# Mutating a helical minibinder against a cyanobacterial DUF4351 protein

The surface covered by the binder was mostly helical, a stretch of leucines, alanines and glycines bordered by polar and charged side chains. It belonged to a DUF4351 domain-containing protein from Cyanophyceae, and the sequence used may represent just one domain.

Target sequence: MRLWEQPTEIFLQRPGLLPYAVLSQTSDRAAILGKVAQAIDALPDRQQQSNLAAASGILSGLVLDKQVIQRVLRRELMQESVIYQELREEAREEVRQEERLEEARSLILRQLTRKVGEISATAKLQIEALSLTQLEELGEALLNFTTQADLNGWLERSPK

Starting binder, 63 residues: SMTLYKARRKTKGKSIEEKIEIAADYLVDYTKEYLPDEYNFDSDEEAREYLIKLLREAVEKIR

Here is the predicted structure of the unmutated complex.
């Protein structure tokens, strides 16, 4: 189904379809999101309002700026959705883990360069594929490295 | 590798492709709860892949 070719009214007629309305055929997507917000406010169940606001926020984030969404959708409703909260926390934790991993890689690569000199592109790719635990093990092992063969040997022996 | 793709994206916040995947994951559960008659998939993985494709096409046409 080509959402962007469908009349907006199709999506506004059923509560379950409301979040898709922002992806329909329209010349003013912010105005459509305003109609969605009004339809959500008319629903009797707070849990349904919260989940529809969260879904609408997620889908409108694909095509509208965050500041527009924040003006139109009630942030309190979106934040009450348990599913929305879980997705946000998972995304934040993933970013934090990637930052820790990148910091560990950067430190390990600098230390290896001081110990054994220039590191091959192949070895850099292998190091970038290591888990944080494996990088910590390499950080301890590299204290005893003197040549690139020591690094290559360690990389071949490491569990995958 | 998956690690390289994720690391490449972290300084910009979420890419549009990452937002599409997050939206699709949410919509699998959303569809089962609020649109059960529209859930015609043999598995959640099949539903997820359909939704990713649908949302990607929509974003390409709208943006």
């Amino acid at each position: 189904m080509r959402l962007w070719e469908q009349p907006t009214e199709i999506f506004l007629q059923r509560p379950g379809l409301l979040p898709y309305a922002v992806l329909s055929q329209t010349s003013d997507r912010a105005a459509i999101l305003g109609k969605v917000a009004q339809a959500i406010d008319a629903l009797p169940d707070r849990q349904q309002q919260s989940n529809l606001a969260a879904a609408s926020g997620i889908l409108s984030g694909l095509v509208l700026d965050k500041q527009v969404i924040q003006r139109v959708l009630r942030r309190e409703l979106m934040q009450e959705s348990v599913i929305y909260q879980e997705l946000r926390e998972e995304a934040r934790e993933e970013v934090r883990q990637e930052e820790r991993l990148e910091e560990a890689r950067s430190l390990i690569l600098r230390q290896l360069t001081r110990k054994v000199g220039e590191i091959s592109a192949t070895a850099k790719l292998q190091i970038e594929a290591l888990s944080l635990t494996q990088l910590e093990e390499l950080g301890e092992a590299l204290l005893n490295f003197t040549t690139q063969a020591d690094l290559n040997g360690w990389l071949e022996r490491s569990p995958k | 590798s998956m690690t390289l793709y994720k690391a490449r994206r972290k300084t910009k916040g979420k890419s549009i492709e990452e937002k599409i995947e997050i939206a699709a994951d949410y919509l699998v559960d959303y569809t089962k709860e609020y649109l059960p008659d529209e859930y015609n998939f043999d598995s959640d993985e099949e539903a997820r892949e359909y939704l990713i494709k649908l949302l990607r096409e929509a974003v390409e046409k709208i943006r």

Nothing here was measured: the structures were predicted, and each change in binding reflects how a model rated that variant's interface. Every trial was made on, and compared with, the best design so far, called the template.

## 1. Positions 23 and 55

With tryptophan in place of both Ala23 and Leu55, computed binding fell steeply. Binder Ala23 had only grazed target Ile58, Leu59 and Leu62, while binder Leu55 had rested against the latter two. The model could not place the variant with confidence. The large rings probably overfilled this patch, though neither can be blamed individually.

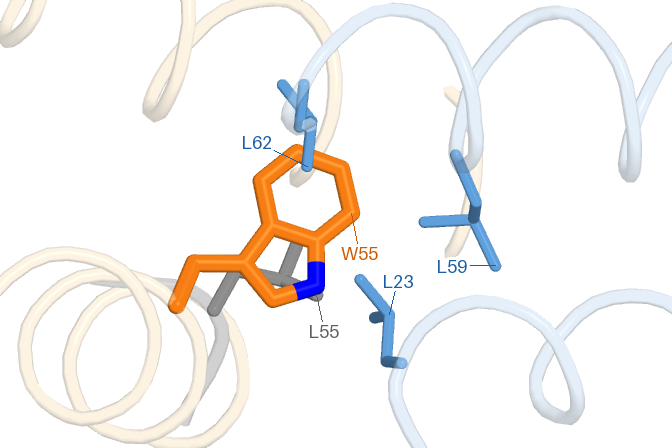
Tryptophan in place of Leu55, overlaid on the earlier pose near target Leu23, Leu59 and Leu62, with the old side chain gray, the new one orange and target residues blue. Each close-up shows one of several predicted models, with close polar atoms joined by dashes; only those that persist from model to model count as bonds in the text.

## 2. Positions 4 and 59

Valine in place of Leu4, together with lysine in place of Val59, also sent computed binding far down. Binder position 4 lost its faint touch on target Glu128. Binder Val59 had packed against target Leu62, whereas the lysine hydrogen-bonded to that residue's backbone. Giving up nonpolar packing may have been costly, but the mutations were not tested separately.

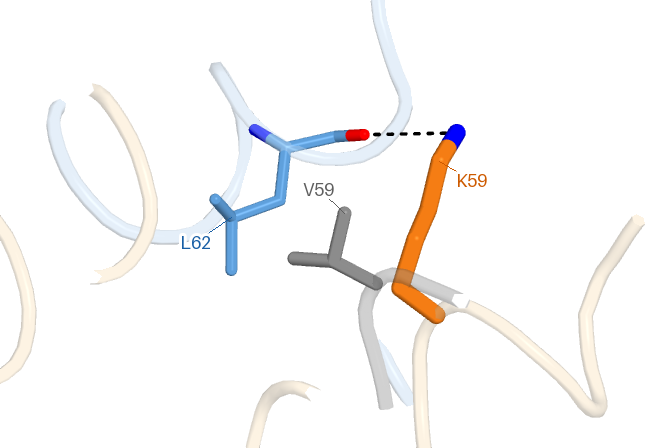
Lysine in place of Val59, beside target Leu62.

## 3. Positions 23 and 34

A large drop in computed binding followed leucine in place of Ala23 and asparagine in place of Tyr34. The leucine packed against target Ile58 and Leu62. The tyrosine, however, had lain against target Gln48 and Asn51 and hydrogen-bonded to the latter, while the shorter asparagine met Gly16 instead. The binder shifted, and its Tyr26 left target Ile58 and Ile83. Either mutation could have been responsible.

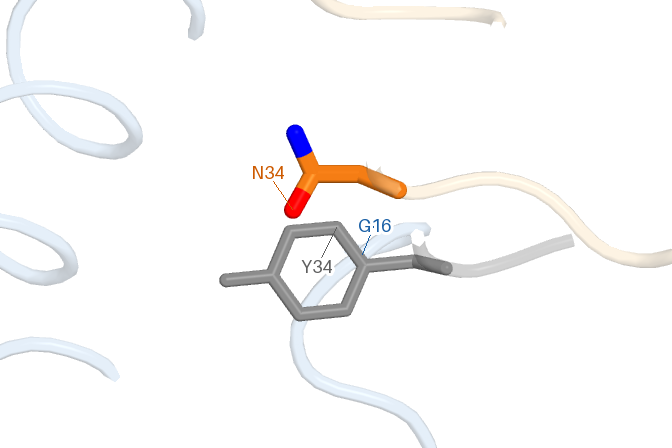
Asparagine in place of Tyr34 near target Gly16, with the old binder overlaid on the new pose.

## 4. Position 3

Serine in place of Thr3 lowered computed binding. The threonine had scarcely reached target Glu128, and the serine had no consistent partner. The pose moved, costing binder Tyr30 and Tyr34 their hydrogen bonds to target Gly16 and Asn51. The local contacts do not explain why removing a methyl group did this.

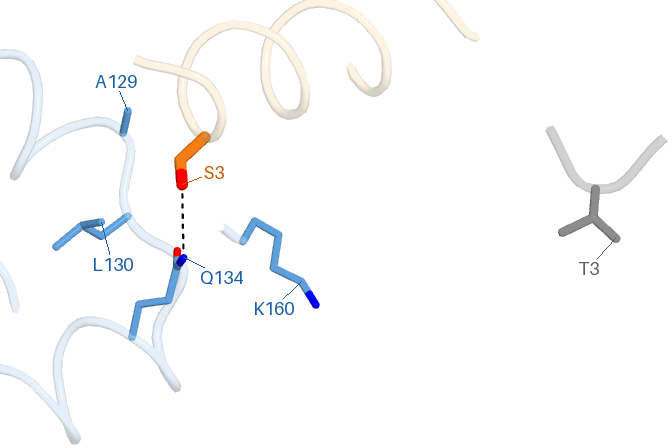
Serine in place of Thr3 near target Ala129, Leu130, Gln134 and Lys160, with the old binder overlaid on the new pose.

## 5. Position 35

Computed binding went up with tyrosine in place of Leu35. In the loop after the binder's second helix, the leucine had touched target Gly16 and Leu17. The tyrosine covered Pro15 and Gly16 and hydrogen-bonded to Gln48, suggesting that this edge welcomed a polar group. The pose also shifted, bringing binder Met2 and Leu4 onto target Ala54 and Ala53. This variant became the template.

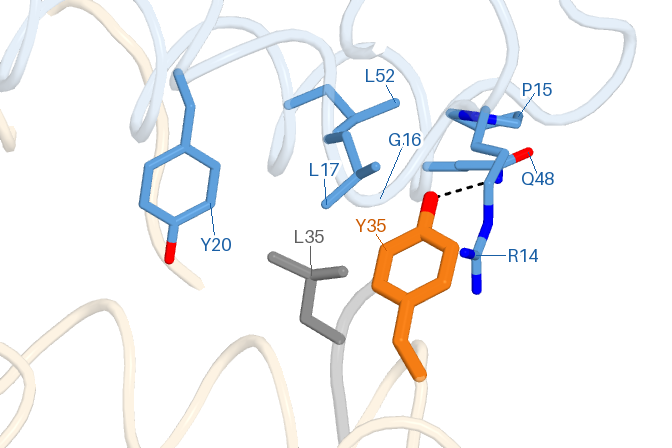
Tyrosine in place of Leu35, among target Arg14, Pro15, Gly16, Leu17 and Gln48.

## 6. Positions 35 and 51

Glutamate in place of Tyr35 and phenylalanine in place of Leu51 raised computed binding again. The glutamate gave up the hydrogen bond to target Gln48 but formed a salt bridge with Arg14 and lay against Gly16 and Leu17. Binder position 51 only brushed target Tyr20, before and after. Charge pairing was the likelier explanation, though this trial alone could not establish it. Both mutations entered the template.

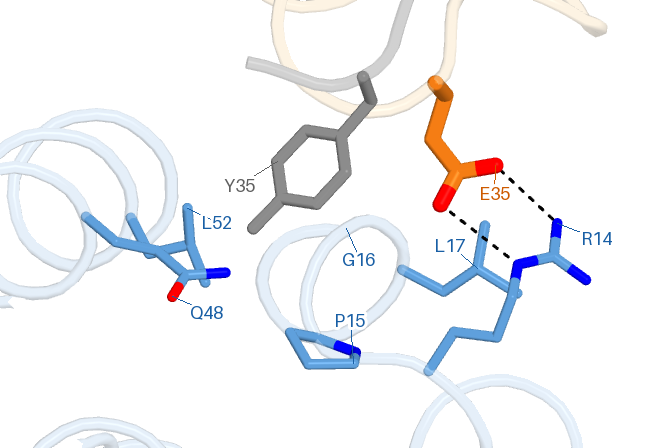
Glutamate in place of Tyr35, near target Arg14, Gly16, Leu17 and Gln48.

## 7. Position 35

When arginine stood in place of Glu35, computed binding went down. It still touched target Gly16 and Leu17, but the salt bridge to Arg14 was gone. A positive side chain presumably made a poor neighbor for that arginine, and the template kept its glutamate.

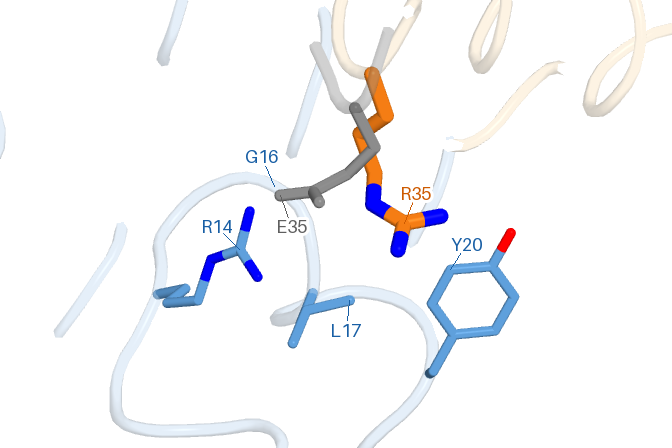
Arginine in place of Glu35, near target Arg14, Gly16 and Leu17.

## 8. Position 5

Histidine in place of Tyr5 left computed binding about level. From the binder's first helix, the tyrosine had leaned on target Glu86 and Glu90, and the smaller ring retained only Glu90. The lost packing apparently mattered little. Tyr5 stayed in the template.

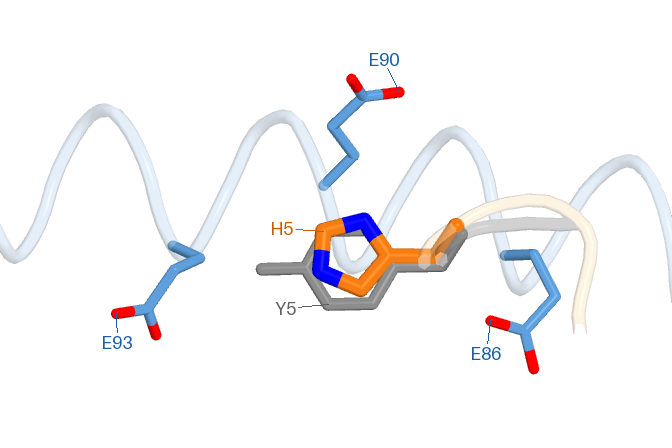
Histidine in place of Tyr5, near target Glu86, Glu90 and Glu93.

## 9. Position 5

Computed binding hardly moved with arginine in place of Tyr5. The arginine kept the packing on target Glu86 and Glu90, reached Glu89, and formed salt bridges with Glu86 and Glu93. Despite the good charge match, it was not adopted. Salt bridges exposed to water often yield little, which may have applied here.

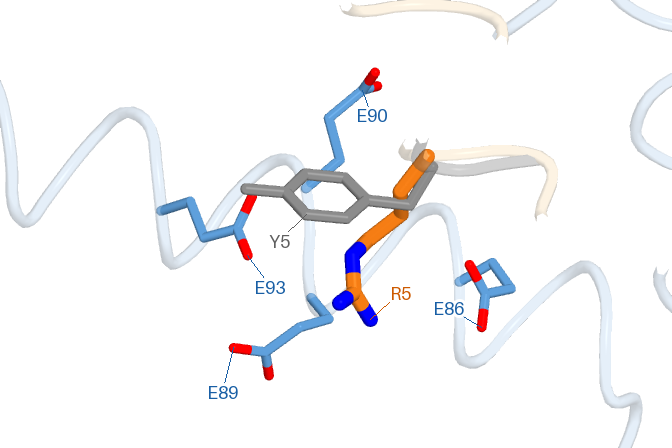
Arginine in place of Tyr5, among target Glu86, Glu89, Glu90 and Glu93.

## 10. Position 54

Phenylalanine in place of Leu54 brought computed binding down sharply. The leucine, in the binder's third helix, had packed on target Leu3, and the ring reached Tyr20 as well. Elsewhere, binder Tyr34 lost target Leu52, and binder Glu35 lost Leu17. The rigid ring may have disturbed the fit, but these modest changes hardly account for so large a fall.

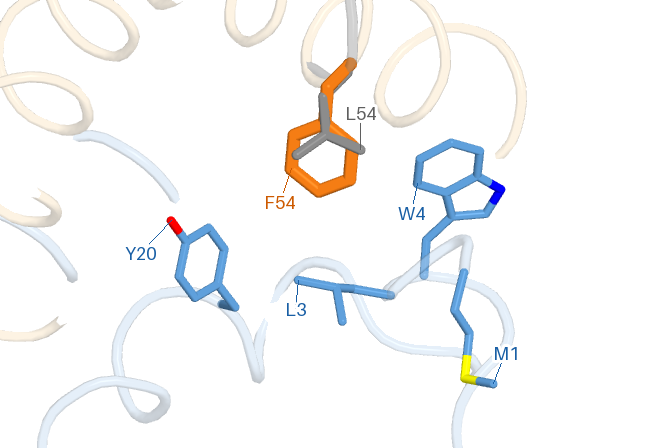
Phenylalanine in place of Leu54, near target Met1, Leu3, Trp4 and Tyr20.

## 11. Position 58

Valine in place of Ala58 made no real difference to computed binding. The alanine had touched target Trp4, and the valine added Leu3 and Leu23. There seemed to be room for a branched side chain but no reward for it, so the alanine remained.

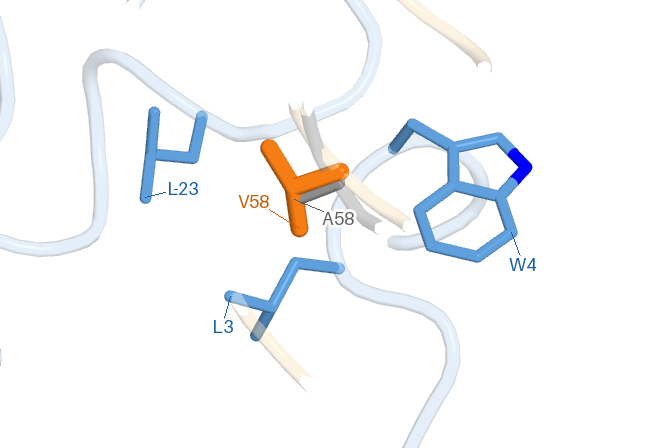
Valine in place of Ala58, beside target Leu3, Trp4 and Leu23.

## 12. Position 31

With isoleucine in place of Thr31, computed binding held steady. The threonine had been at the fringe of target Tyr20, and the isoleucine made no lasting contact. The pose shifted, bringing binder Leu4 and Tyr5 onto target Leu73 while Tyr5 left Glu90, with no net benefit. The template was unchanged.

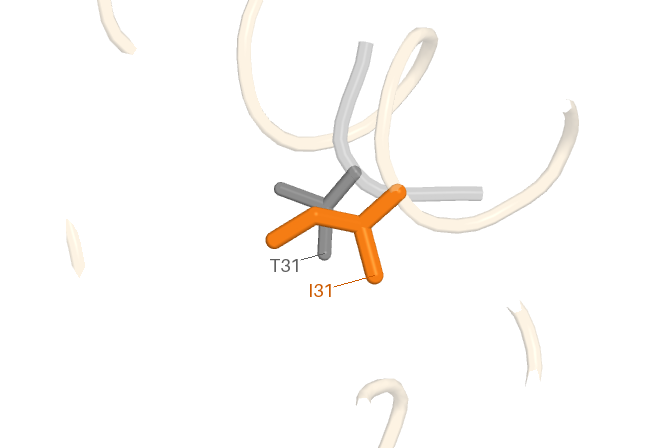
Isoleucine in place of Thr31, with the old binder overlaid on the new pose and no target residue close enough to draw.

## 13. Position 55

Computed binding declined with tyrosine in place of Leu55. The leucine had sat against target Leu59 and Leu62; the tyrosine kept Leu59 but exchanged Leu62 for Tyr20. As the binder shifted, its Tyr26 and Tyr30 lost their hydrogen bonds to the backbone of target Asn51 and Gly16. Taken with the first trial, this suggested that an aromatic ring fitted poorly here.

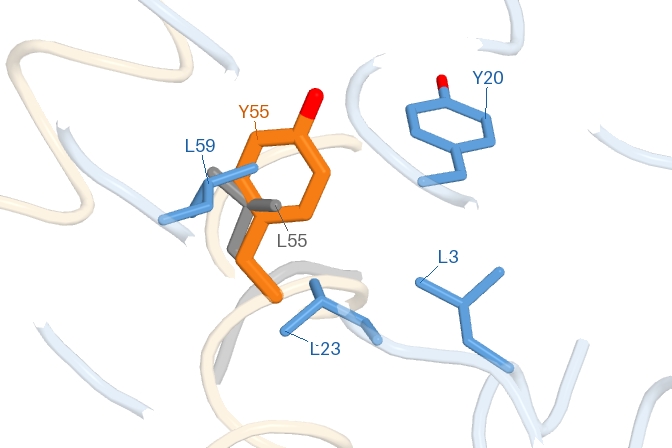
Tyrosine in place of Leu55 near target Leu3, Tyr20, Leu23 and Leu59, with the old binder overlaid on the new pose.

## 14. Position 30

Phenylalanine in place of Tyr30 gave essentially the same computed binding. Removing the hydroxyl removed a hydrogen bond to the backbone of target Gly16, but the ring still covered Gly16, Pro19, Leu52 and Ala55. Packing therefore seemed to be this residue's main contribution. The template retained the tyrosine.

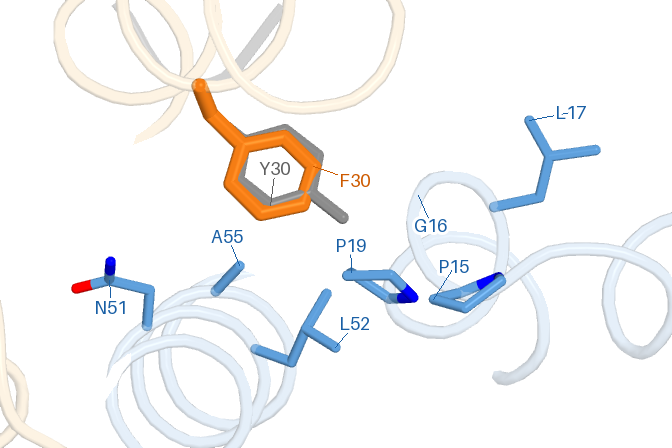
Phenylalanine in place of Tyr30, among target Gly16, Pro19, Leu52 and Ala55.

## 15. Position 20

Valine in place of Ile20 had little effect on computed binding and was not kept. Both side chains merely skimmed target Leu62, so shortening this one probably sacrificed little.

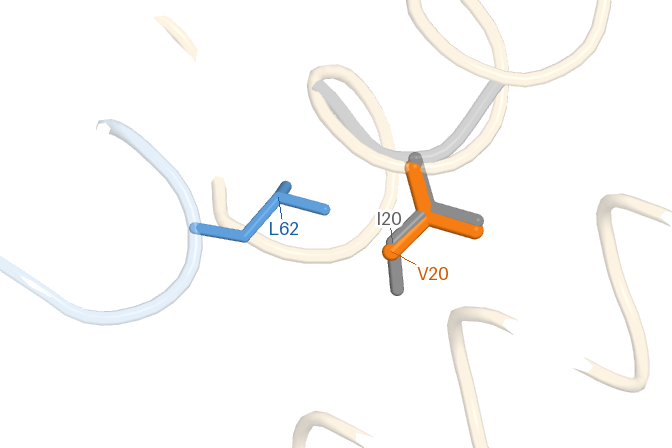
Valine in place of Ile20, near target Leu62.

## 16. Position 35

Tyrosine in place of Glu35, this time with binder Phe51 present, reduced computed binding. The ring packed on target Gly16 and Leu17 and hydrogen-bonded to the Leu17 backbone, but the salt bridge with Arg14 was lost. This isolated the advantage of glutamate over tyrosine, most plausibly its charge, and Glu35 stayed.

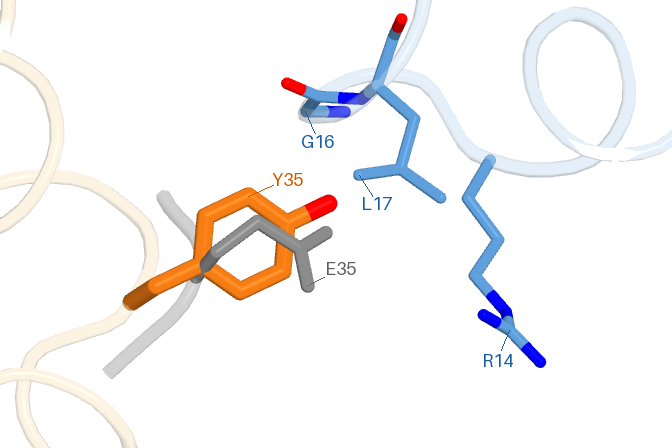
Tyrosine in place of Glu35, near target Arg14, Gly16 and Leu17.

## 17. Position 2

Computed binding dropped with arginine in place of Met2. The methionine had packed on target Ala54 while its backbone hydrogen-bonded to Ser50 and Asn51. The arginine held none of these contacts, suggesting that a nonpolar side chain helped pin down the binder's N-terminus. Met2 was retained.

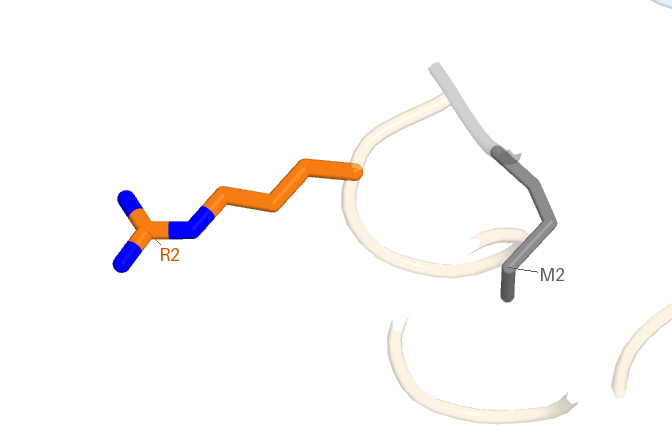
Arginine in place of Met2, with the old binder overlaid on the new pose and no target residue close enough to draw.

## 18. Position 8

Tyrosine in place of Arg8 increased computed binding. The arginine had formed a salt bridge with target Glu90 and touched Leu87, but it also lay against the like-charged Lys66. The tyrosine packed on target Gly61, Lys66 and Ile69. The pose shifted, and binder Leu4 gained target Ala37, Ser56 and Gly57. Relief of repulsion and the new packing probably both helped, and the mutation was kept.

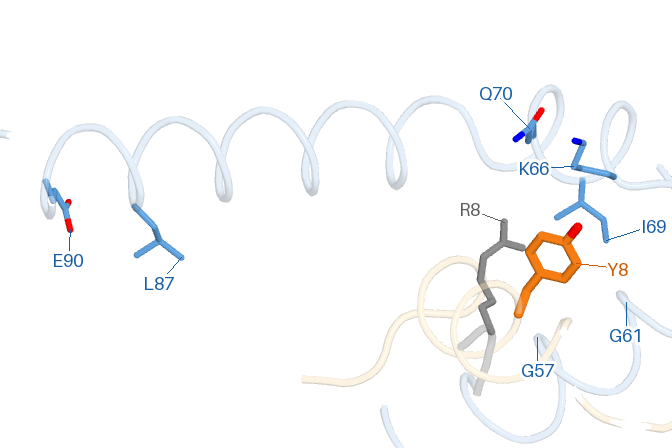
Tyrosine in place of Arg8, near target Gly61, Lys66, Ile69 and Glu90.

## The resulting design

The best design came from trial 18 and carried tyrosine in place of Arg8, glutamate in place of Leu35 and phenylalanine in place of Leu51. Its computed binding was far above that of the starting binder, and its interface was predicted with confidence.

Final sequence: SMTLYKAYRKTKGKSIEEKIEIAADYLVDYTKEYEPDEYNFDSDEEAREYFIKLLREAVEKIR

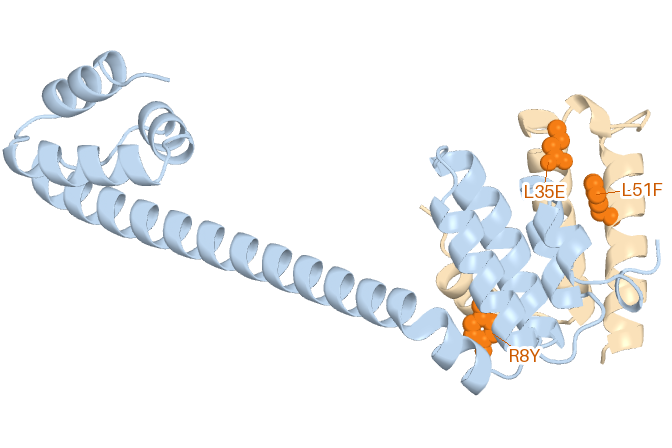
The whole final complex, with the target pale blue, the binder pale orange and side chains that differ from the start as orange spheres.

## What this target wants

The predictions favored a nonpolar center. Binder Ala23, Leu27, Leu55 and Val59 covered the target patch formed by Tyr20, Ile58, Leu59 and Leu62, while binder Leu54, Ala58 and Ile62 met the target's Leu3, Trp4 and Leu23 patch. Small or medium aliphatic side chains suited these sites. Alongside them, binder Tyr26, Tyr30 and Tyr34 lined the target helix from Gln47 to Ile58, and the hydroxyl at position 30 was dispensable when tested.

At the edges, the predictions favored glutamate at binder position 35, joining binder Glu38 against target Arg14, and a neutral aromatic at position 8 beside target Lys66. Binder Met2 and Leu4 secured the N-terminus on the target surface around Ala53 and Ala54. The value of binder Phe51 remained unresolved.

The predictions argued against aromatic rings at binder positions 54 and 55, arginine at 2, 8 or 35, and serine at 3. Extra contacts at positions 5 and 58 brought no computed gain.